# Tuning an antibody Fv against a Streptomyces transcriptional regulator

The target is a transcriptional regulator from Streptomyces, possibly a single domain of it: MLATRLSAMLPGVATVRVTLRDPRMGWPRIDASAHDEHGKRVRVSHAQSQVAARWIIRAHPEAGWQQSRAFNLRTAELDADGGR

The starting Fv, with each chain numbered sequentially: VH: EVKLHQSGAELVNPGASVKISCKAPGYPNGFLYIEWVKQRPGHGLEWIGEIDVGYGSTNYNEKFKDKATFTADTSSNTAYMQLSSLTSDDSAVYYCAKDDFEYWGQGTTVTVSS VL: DIELTQSPSSMYASLGERVTITCKASQDVDDDLNWFQQKPGKSPKTLIYHASSLQDGVPSRFSGSGSGQDYSLIISSLEFEDMGIYYCLQSSKDPLTFGGGTKLELK

Predicted structure:
Amino acid sequence: MLATRLSAMLPGVATVRVTLRDPRMGWPRIDASAHDEHGKRVRVSHAQSQVAARWIIRAHPEAGWQQSRAFNLRTAELDADGGR
Amino acid sequence: EVKLHQSGAELVNPGASVKISCKAPGYPNGFLYIEWVKQRPGHGLEWIGEIDVGYGSTNYNEKFKDKATFTADTSSNTAYMQLSSLTSDDSAVYYCAKDDFEYWGQGTTVTVSS
Amino acid sequence: DIELTQSPSSMYASLGERVTITCKASQDVDDDLNWFQQKPGKSPKTLIYHASSLQDGVPSRFSGSGSGQDYSLIISSLEFEDMGIYYCLQSSKDPLTFGGGTKLELK
Repeated sequence: MLATRLSAMLPGVATVRVTLRDPRMGWPRIDASAHDEHGKRVRVSHAQSQVAARWIIRAHPEAGWQQSRAFNLRTAELDADGGR
Repeated sequence: EVKLHQSGAELVNPGASVKISCKAPGYPNGFLYIEWVKQRPGHGLEWIGEIDVGYGSTNYNEKFKDKATFTADTSSNTAYMQLSSLTSDDSAVYYCAKDDFEYWGQGTTVTVSS
Repeated sequence: DIELTQSPSSMYASLGERVTITCKASQDVDDDLNWFQQKPGKSPKTLIYHASSLQDGVPSRFSGSGSGQDYSLIISSLEFEDMGIYYCLQSSKDPLTFGGGTKLELK
């Protein structure tokens, strides 16, 4: 369900990497980037990346986000930064 | 406060190569991309490309794809840019930047002698 | 490539003056527009990201506005430390491109 909705919003995207940062003097910041099945960055709008990241964070209430994590749109699984 | 540290200035002959390093000190996460930017004296800023330090994947501005080569060492949080076949047009200050330009390095001046 | 045209290319302004710098994109950049300040001999410093979001540590007298192709950086009350060159950057489409810069000098 989450993976299906993300695939529809983000054509060509295989993974979304998400990190939640606590800036020293500002609001919490969500960093997100999208990648195709070959690991190449896919440019998506900031608005889309933020929606995707918030959906992924909300769907994984027990995950820690101080380390980046990768959500795989094909398997619907959340991995520790999928580069490994 | 958090700063990227770049390697020092280079004075080189035409046709040579240089390799510029960009180290992100002591940061365990949030290191998604290193961007490389060229600034010639009296000119604006040009994006050279980026490297995903975690995956090693690269994305080059087509203008620079035959000039620049990106590599990274994930264990030391260091990205590298090699510039090849240098000409006077390559004389510039080169910057690295992190996290969609949130943090910038101090710049590395490359001077190609005539 | 998306071309960014900044206006003016240079200007003089007085302390306390409201300053507006514009950046016009050759196509819609969907608010993926950033603003940087560069002082002589220094690296650029991010002021505004995603059209209107203020970077941490940047004074609140700076603001960004606009959408689509037309964006502005506003300094509500100019201070001496605000002298330098201002650049816009679009991060909507590859290759990423910068505006030509706006030099801001004290009158």

Every structure and binding outcome here comes from computational prediction rather than measurement.

## The loops around the target's arginines

Round 1 swaps heavy serine 57 to histidine, and predicted binding is about the same. Both side chains, in CDR-H2, hydrogen-bond to the backbone of target Gly39. Histidine also rests against that glycine, and heavy Phe31 picks up target Asp31, but the starting design remains the running best.

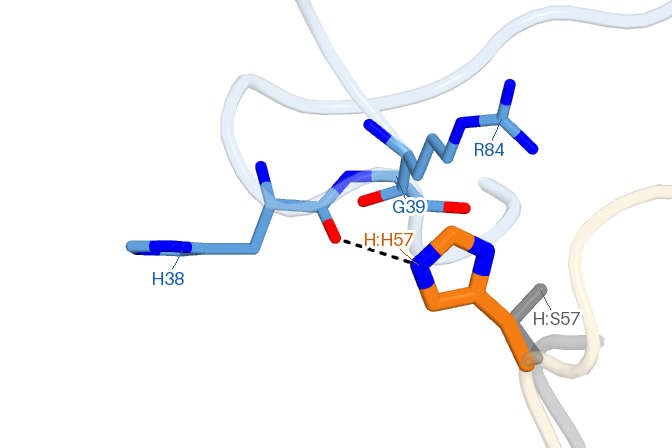
Heavy serine 57 to histidine near target His38, Gly39 and Arg84, with the old side chain gray, the new one orange and target residues blue. Throughout, dashed lines are the polar contacts of just the one model drawn; a bond that most other predictions lack is treated as absent in the text.

Round 2 tries heavy tyrosine 103 to lysine, with no real change in predicted binding. This CDR-H3 tyrosine only grazes target Arg21, so there is probably little to lose when lysine finds no lasting partner. Heavy Phe31 gains packing on target Asp31 and Ser33, but the swap is not kept.

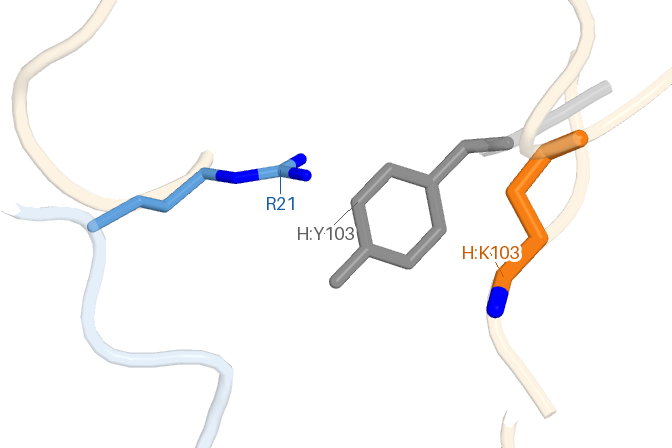
Heavy tyrosine 103 to lysine beside target Arg21.

In round 3, light serine 92 to asparagine makes predicted binding stronger and becomes the running best. Serine, in CDR-L3, brushes target Arg43, while asparagine brushes Ser45 as well. Light Asp32 now packs against target Ser45, though heavy Glu35 loses its salt bridge to target Arg41. The benefit may be indirect, through a better-seated neighbouring loop.

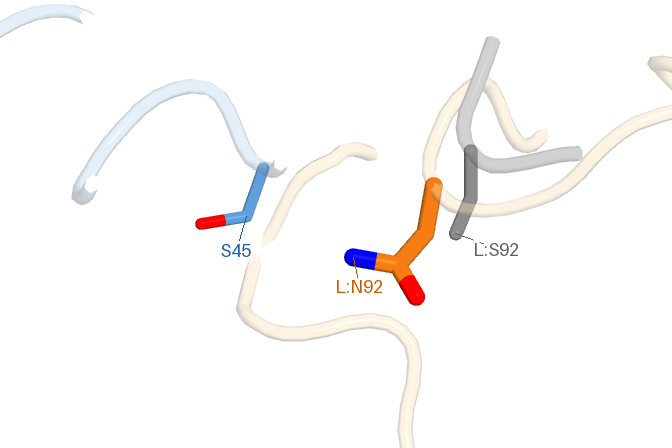
Light serine 92 to asparagine beside target Ser45.

Round 4 combines heavy glycine 54 to arginine, heavy aspartate 99 to threonine and light leucine 96 to asparagine. Predicted binding is much weaker, and all three are dropped. The heavy positions lose their faint contacts with target Arg84 and Arg21, respectively. Light Leu96 packs against target Arg43, which asparagine hardly reaches, and heavy Lys98 ends up near the like charge of target Arg21. Lost packing and repulsion are both plausible causes, but no single swap can be blamed.

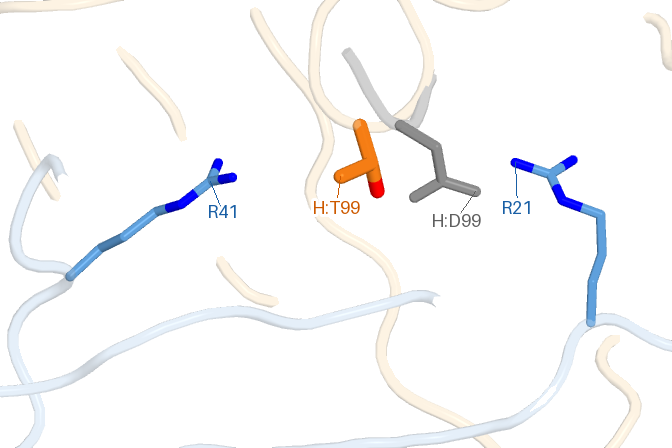
Heavy aspartate 99 to threonine, with target Arg21 and Arg41.

Round 5 brings heavy tyrosine 55 to arginine, heavy aspartate 99 to glutamine and heavy glutamate 102 to alanine. Together they give stronger predicted binding and a new running best. Heavy Arg55 gives up tyrosine's contacts with target Gly82 and Gly83 and forms a salt bridge with Asp81, still packing on Arg17 despite their shared charge. Heavy Gln99 goes from grazing target Arg21 to packing on it, and hydrogen-bonds to the backbone of Met25 and Trp27.

Heavy Ala102, meanwhile, gives up glutamate's salt bridges to target Arg21, Arg24 and Arg29. Those are evidently dispensable in this combination, although the credit cannot be divided among the swaps.

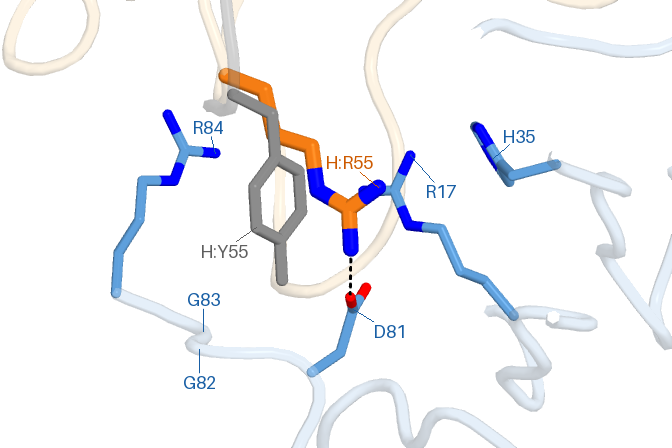
Heavy tyrosine 55 to arginine among target Arg17, His35, Asp81, Gly82, Gly83 and Arg84.

## CDR-L1 and CDR-H1

Predicted binding is far weaker in round 6, which swaps light aspartate 32 to valine. The aspartate packs on target Ser45 and hydrogen-bonds to the backbone of His46, in a helix. Valine touches His46 but cannot accept a hydrogen bond, which suggests that this spot needs a precisely placed acceptor. Aspartate stays.

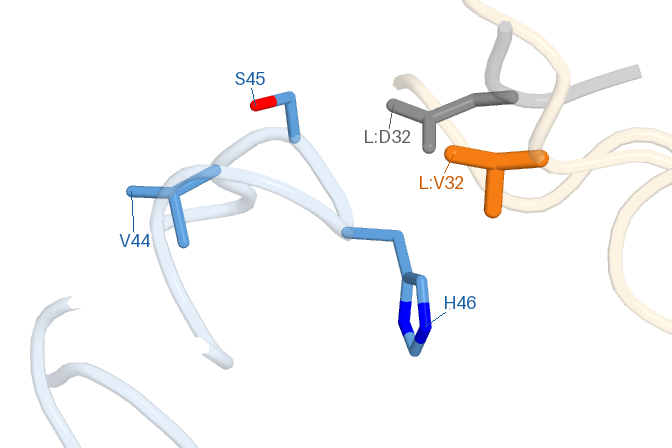
Light aspartate 32 to valine beside target Val44, Ser45 and His46.

Round 7 swaps heavy tyrosine 33 to lysine, and predicted binding is much weaker, with no reliable placement of the antibody. Tyrosine hydrogen-bonds to Arg17 and His35 on the target's strands and packs against Arg41. Lysine may fail because it puts a flexible, positive side chain among arginines. It is discarded.

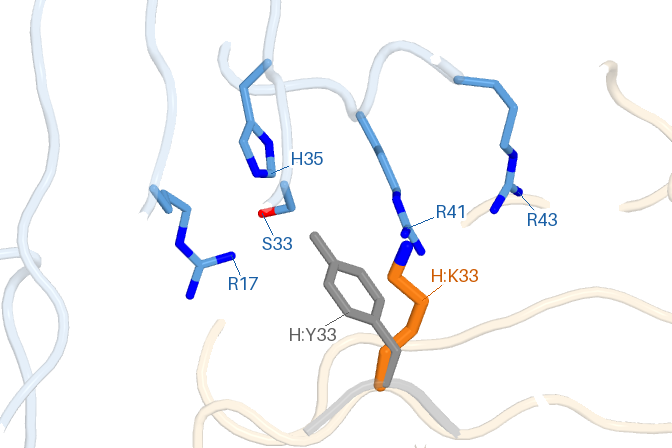
Heavy tyrosine 33 to lysine, laid onto the earlier design's pose, with target Arg17, Ser33, His35, Arg41 and Arg43.

Round 8 takes heavy tyrosine 33 to glutamine. Again predicted binding is far weaker and the binding mode uncertain, so tyrosine stays. Glutamine is neutral and can hydrogen-bond, so charge is unlikely to be the whole story. Both replacements may lack a firm nonpolar surface to lay against target Arg41.

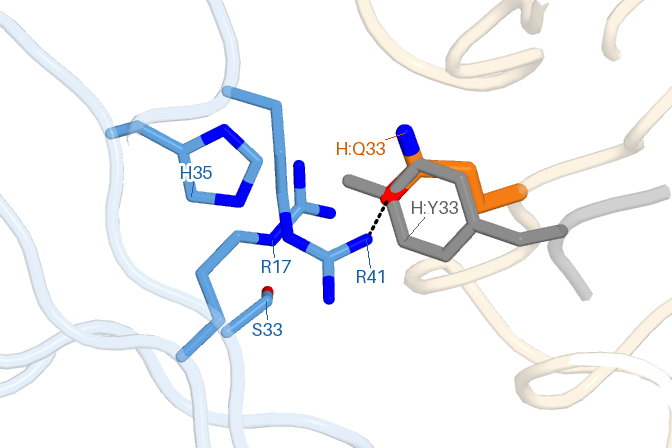
Heavy tyrosine 33 to glutamine, with target Arg17, Ser33, His35 and Arg41.

## CDR-H3 and the acidic positions

Round 9, heavy tyrosine 103 to asparagine, leaves predicted binding essentially unchanged and is not adopted. At this stage tyrosine only skims target Met25 and Gly26, and asparagine makes no consistent contact. As in round 2, losing a marginal contact seems to cost little.

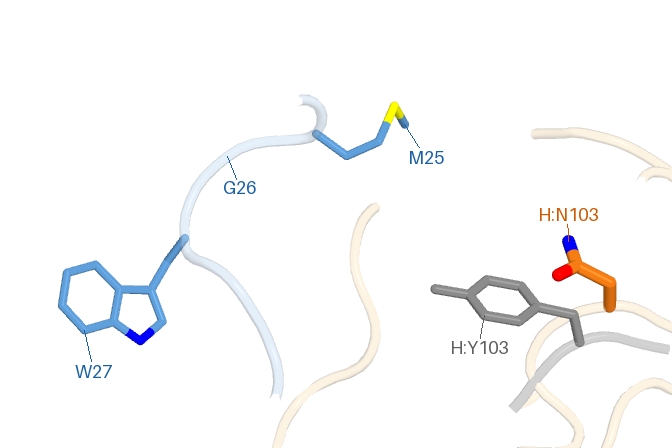
Heavy tyrosine 103 to asparagine near target Met25, Gly26 and Trp27.

Round 10 groups heavy alanine 102 to leucine, light aspartate 30 to asparagine and light asparagine 92 to valine. The result is much weaker predicted binding, and the running best stands. Neither side chain at heavy 102 holds on to the target. Light Asp30 packs on and hydrogen-bonds to target Ser45, whereas asparagine only grazes it, and light Val92 loses touch with that serine. Heavy Tyr27 gains packing on target Arg21. A looser hold around Ser45 is a reasonable suspect, though the swaps are not tested separately.

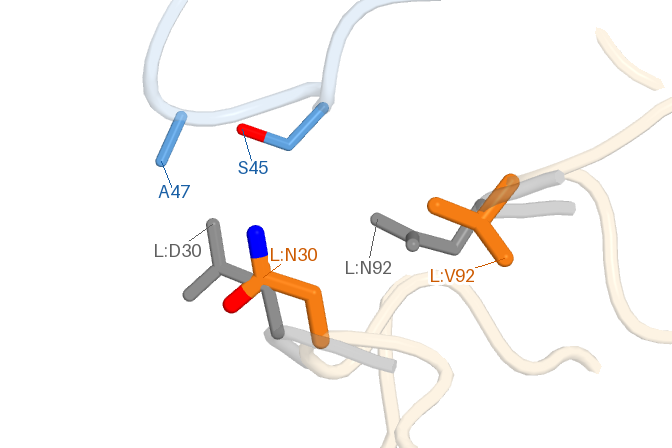
Light aspartate 30 to asparagine and light asparagine 92 to valine, with target Ser45 and Ala47.

With heavy glutamate 50 to lysine in round 11, predicted binding is far weaker and no trustworthy complex emerges. This CDR-H2 glutamate forms salt bridges with target Arg41 and Arg43, so reversing its charge probably turns attraction into repulsion. Glutamate is retained.

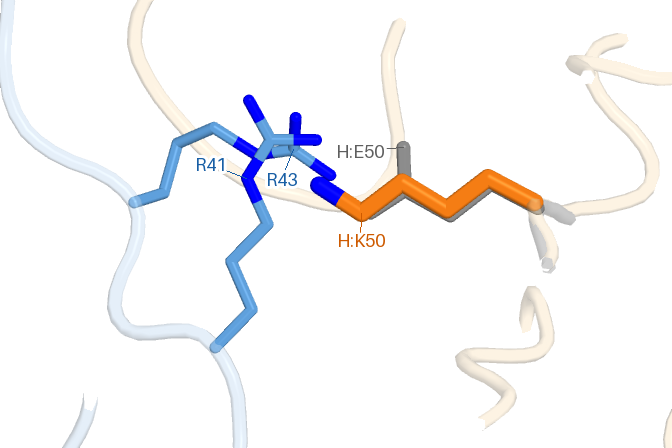
Heavy glutamate 50 to lysine, laid onto the earlier design's pose, with target Arg41 and Arg43.

Round 12 swaps heavy aspartate 100 to lysine. Predicted binding is stronger, making this the running best. The aspartate began with a salt bridge to target Arg41 but by now hardly touches it. Lysine packs along target Trp27 and Pro28 and forms a salt bridge with Asp31, apparently outweighing its closeness to the positive Arg41. Unlike round 11, this reversal replaces an underused acid and finds an opposite charge.

Elsewhere, heavy Pro28 and Asn29 engage target Arg21, and heavy Tyr27 meets target Arg84. Heavy Phe31 loses its packing on target Ser68, and light His50 its hydrogen bond to target His46.

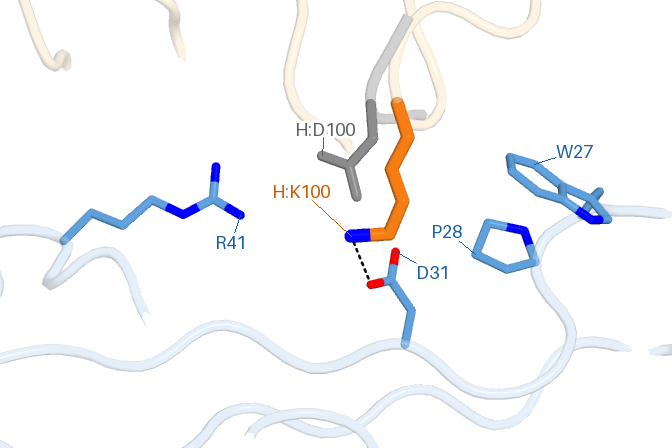
Heavy aspartate 100 to lysine among target Trp27, Pro28, Asp31 and Arg41.

## The target's strands and Arg43

Round 13 makes three swaps: heavy glycine 30 to alanine, heavy tyrosine 33 to isoleucine and light glutamine 55 to histidine. Predicted binding is stronger, and the set joins the running best. Heavy Ala30 packs on target Thr19, which glycine only brushes. Heavy Ile33 keeps the packing on target Arg41 without tyrosine's hydrogen bonds to Arg17, Ser33 and His35. Light His55 lies against target Trp27, as glutamine does.

The nearby contacts shift too: heavy Asn29 pairs backbone to backbone with target Ser68, while heavy Tyr27 and Pro28 lose packing. No swap is isolated, but tolerance of isoleucine fits the idea that nonpolar packing matters most at heavy 33.

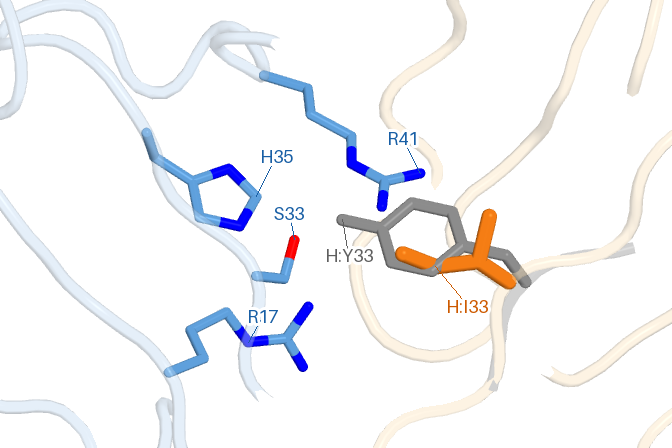
Heavy tyrosine 33 to isoleucine, with target Arg17, Ser33, His35 and Arg41.

Round 14 tests heavy isoleucine 33 to phenylalanine, light asparagine 92 to leucine and light aspartate 94 to alanine. Predicted binding comes out far weaker, with the complex too uncertain to read, and none is kept. Alanine cannot make light Asp94's salt bridge with target Arg43, which is one likely cost. The other swaps alter heavy Ile33's packing on target Arg41 and light Asn92's slight contacts with target Arg43 and Ser45, so phenylalanine cannot be judged alone.

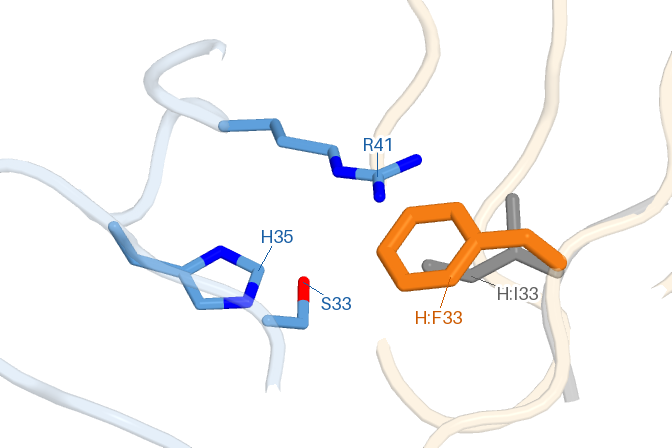
Heavy isoleucine 33 to phenylalanine, laid onto the earlier design's pose, with target Ser33, His35 and Arg41.

Round 15 swaps heavy proline 28 to alanine, heavy alanine 30 to proline and light leucine 96 to isoleucine. Much weaker predicted binding and an unresolved placement rule the set out. The original residues respectively graze target Arg84, pack on Thr19 and pack on Arg43. Moving a proline could reshape CDR-H1, and isoleucine's branching could disturb the fit on Arg43, but both are conjecture.

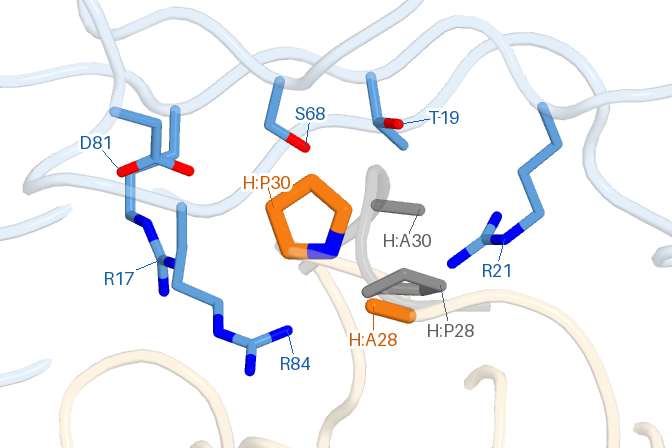
Heavy alanine 30 to proline and heavy proline 28 to alanine, laid onto the earlier design's pose, with target Arg17, Thr19, Arg21, Ser68, Asp81 and Arg84.

## Around target Trp27 and His46

In round 16, heavy tyrosine 103 to valine gives far weaker predicted binding and is dropped. Tyrosine now packs on target Gly26 and hydrogen-bonds to the backbone of Trp27. Valine makes no lasting contact, and heavy Ile33 and Glu50 also lose their packing on target Arg41. The position is tolerant in rounds 2 and 9, so it seems to have become important as the interface shifted.

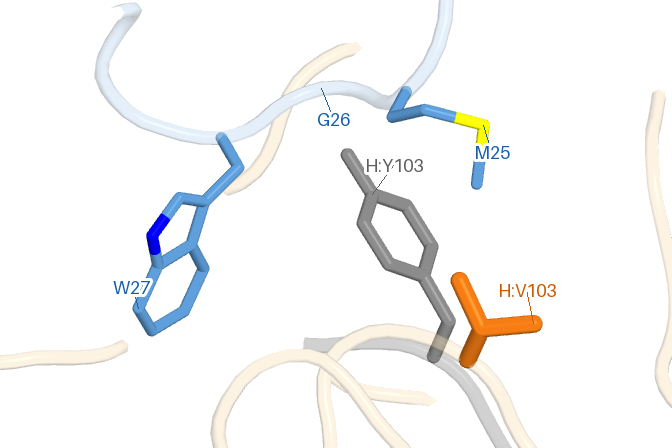
Heavy tyrosine 103 to valine beside target Met25, Gly26 and Trp27.

Round 17 swaps light aspartate 32 to serine. Predicted binding is again much weaker, with no dependable binding mode, and aspartate remains. Serine is polar but shorter and uncharged, and may be unable to reproduce the packing on target Ser45 and the hydrogen bond to the His46 backbone. Alongside valine's result, this points to a need for aspartate's reach or charge.

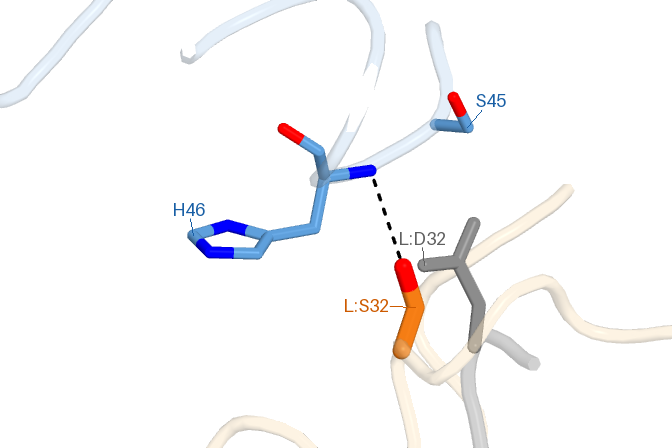
Light aspartate 32 to serine beside target Ser45 and His46.

## The whole interface

The best design overall comes from round 13, with predicted binding far stronger than at the start and a confidently modelled interface: VH: EVKLHQSGAELVNPGASVKISCKAPGYPNAFLIIEWVKQRPGHGLEWIGEIDVGRGSTNYNEKFKDKATFTADTSSNTAYMQLSSLTSDDSAVYYCAKQKFAYWGQGTTVTVSS VL: DIELTQSPSSMYASLGERVTITCKASQDVDDDLNWFQQKPGKSPKTLIYHASSLHDGVPSRFSGSGSGQDYSLIISSLEFEDMGIYYCLQSNKDPLTFGGGTKLELK

It carries heavy Ala30, Ile33, Arg55, Gln99, Lys100 and Ala102, plus light His55 and Asn92.

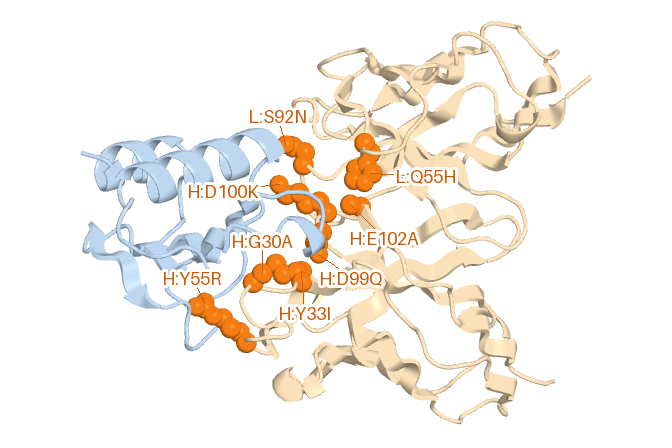
The final complex, with the target pale blue, the binder pale orange and side chains that differ from the start as orange spheres.

The predictions favor acids where they have well-placed partners: heavy Glu50 at target Arg41 and Arg43, light Asp32 at the target His46 backbone and, less directly tested, light Asp94 at target Arg43 and heavy Asp52 at target Arg17. Positive side chains fit where they reach a target acid, as heavy Lys100 does with Asp31 and heavy Arg55 with Asp81.

They also favor nonpolar packing, from heavy Ala30 and Phe31 on the target's strands, isoleucine or tyrosine at heavy 33 on target Arg41, and light Leu96 on target Arg43. The target's loop around Trp27 suits side chains that both pack and hydrogen-bond to its backbone, namely heavy Gln99 and Tyr103.

The swaps to avoid are lysine at heavy 50, lysine or glutamine at heavy 33, valine or serine at light 32, and valine at heavy 103 once its tyrosine is engaged.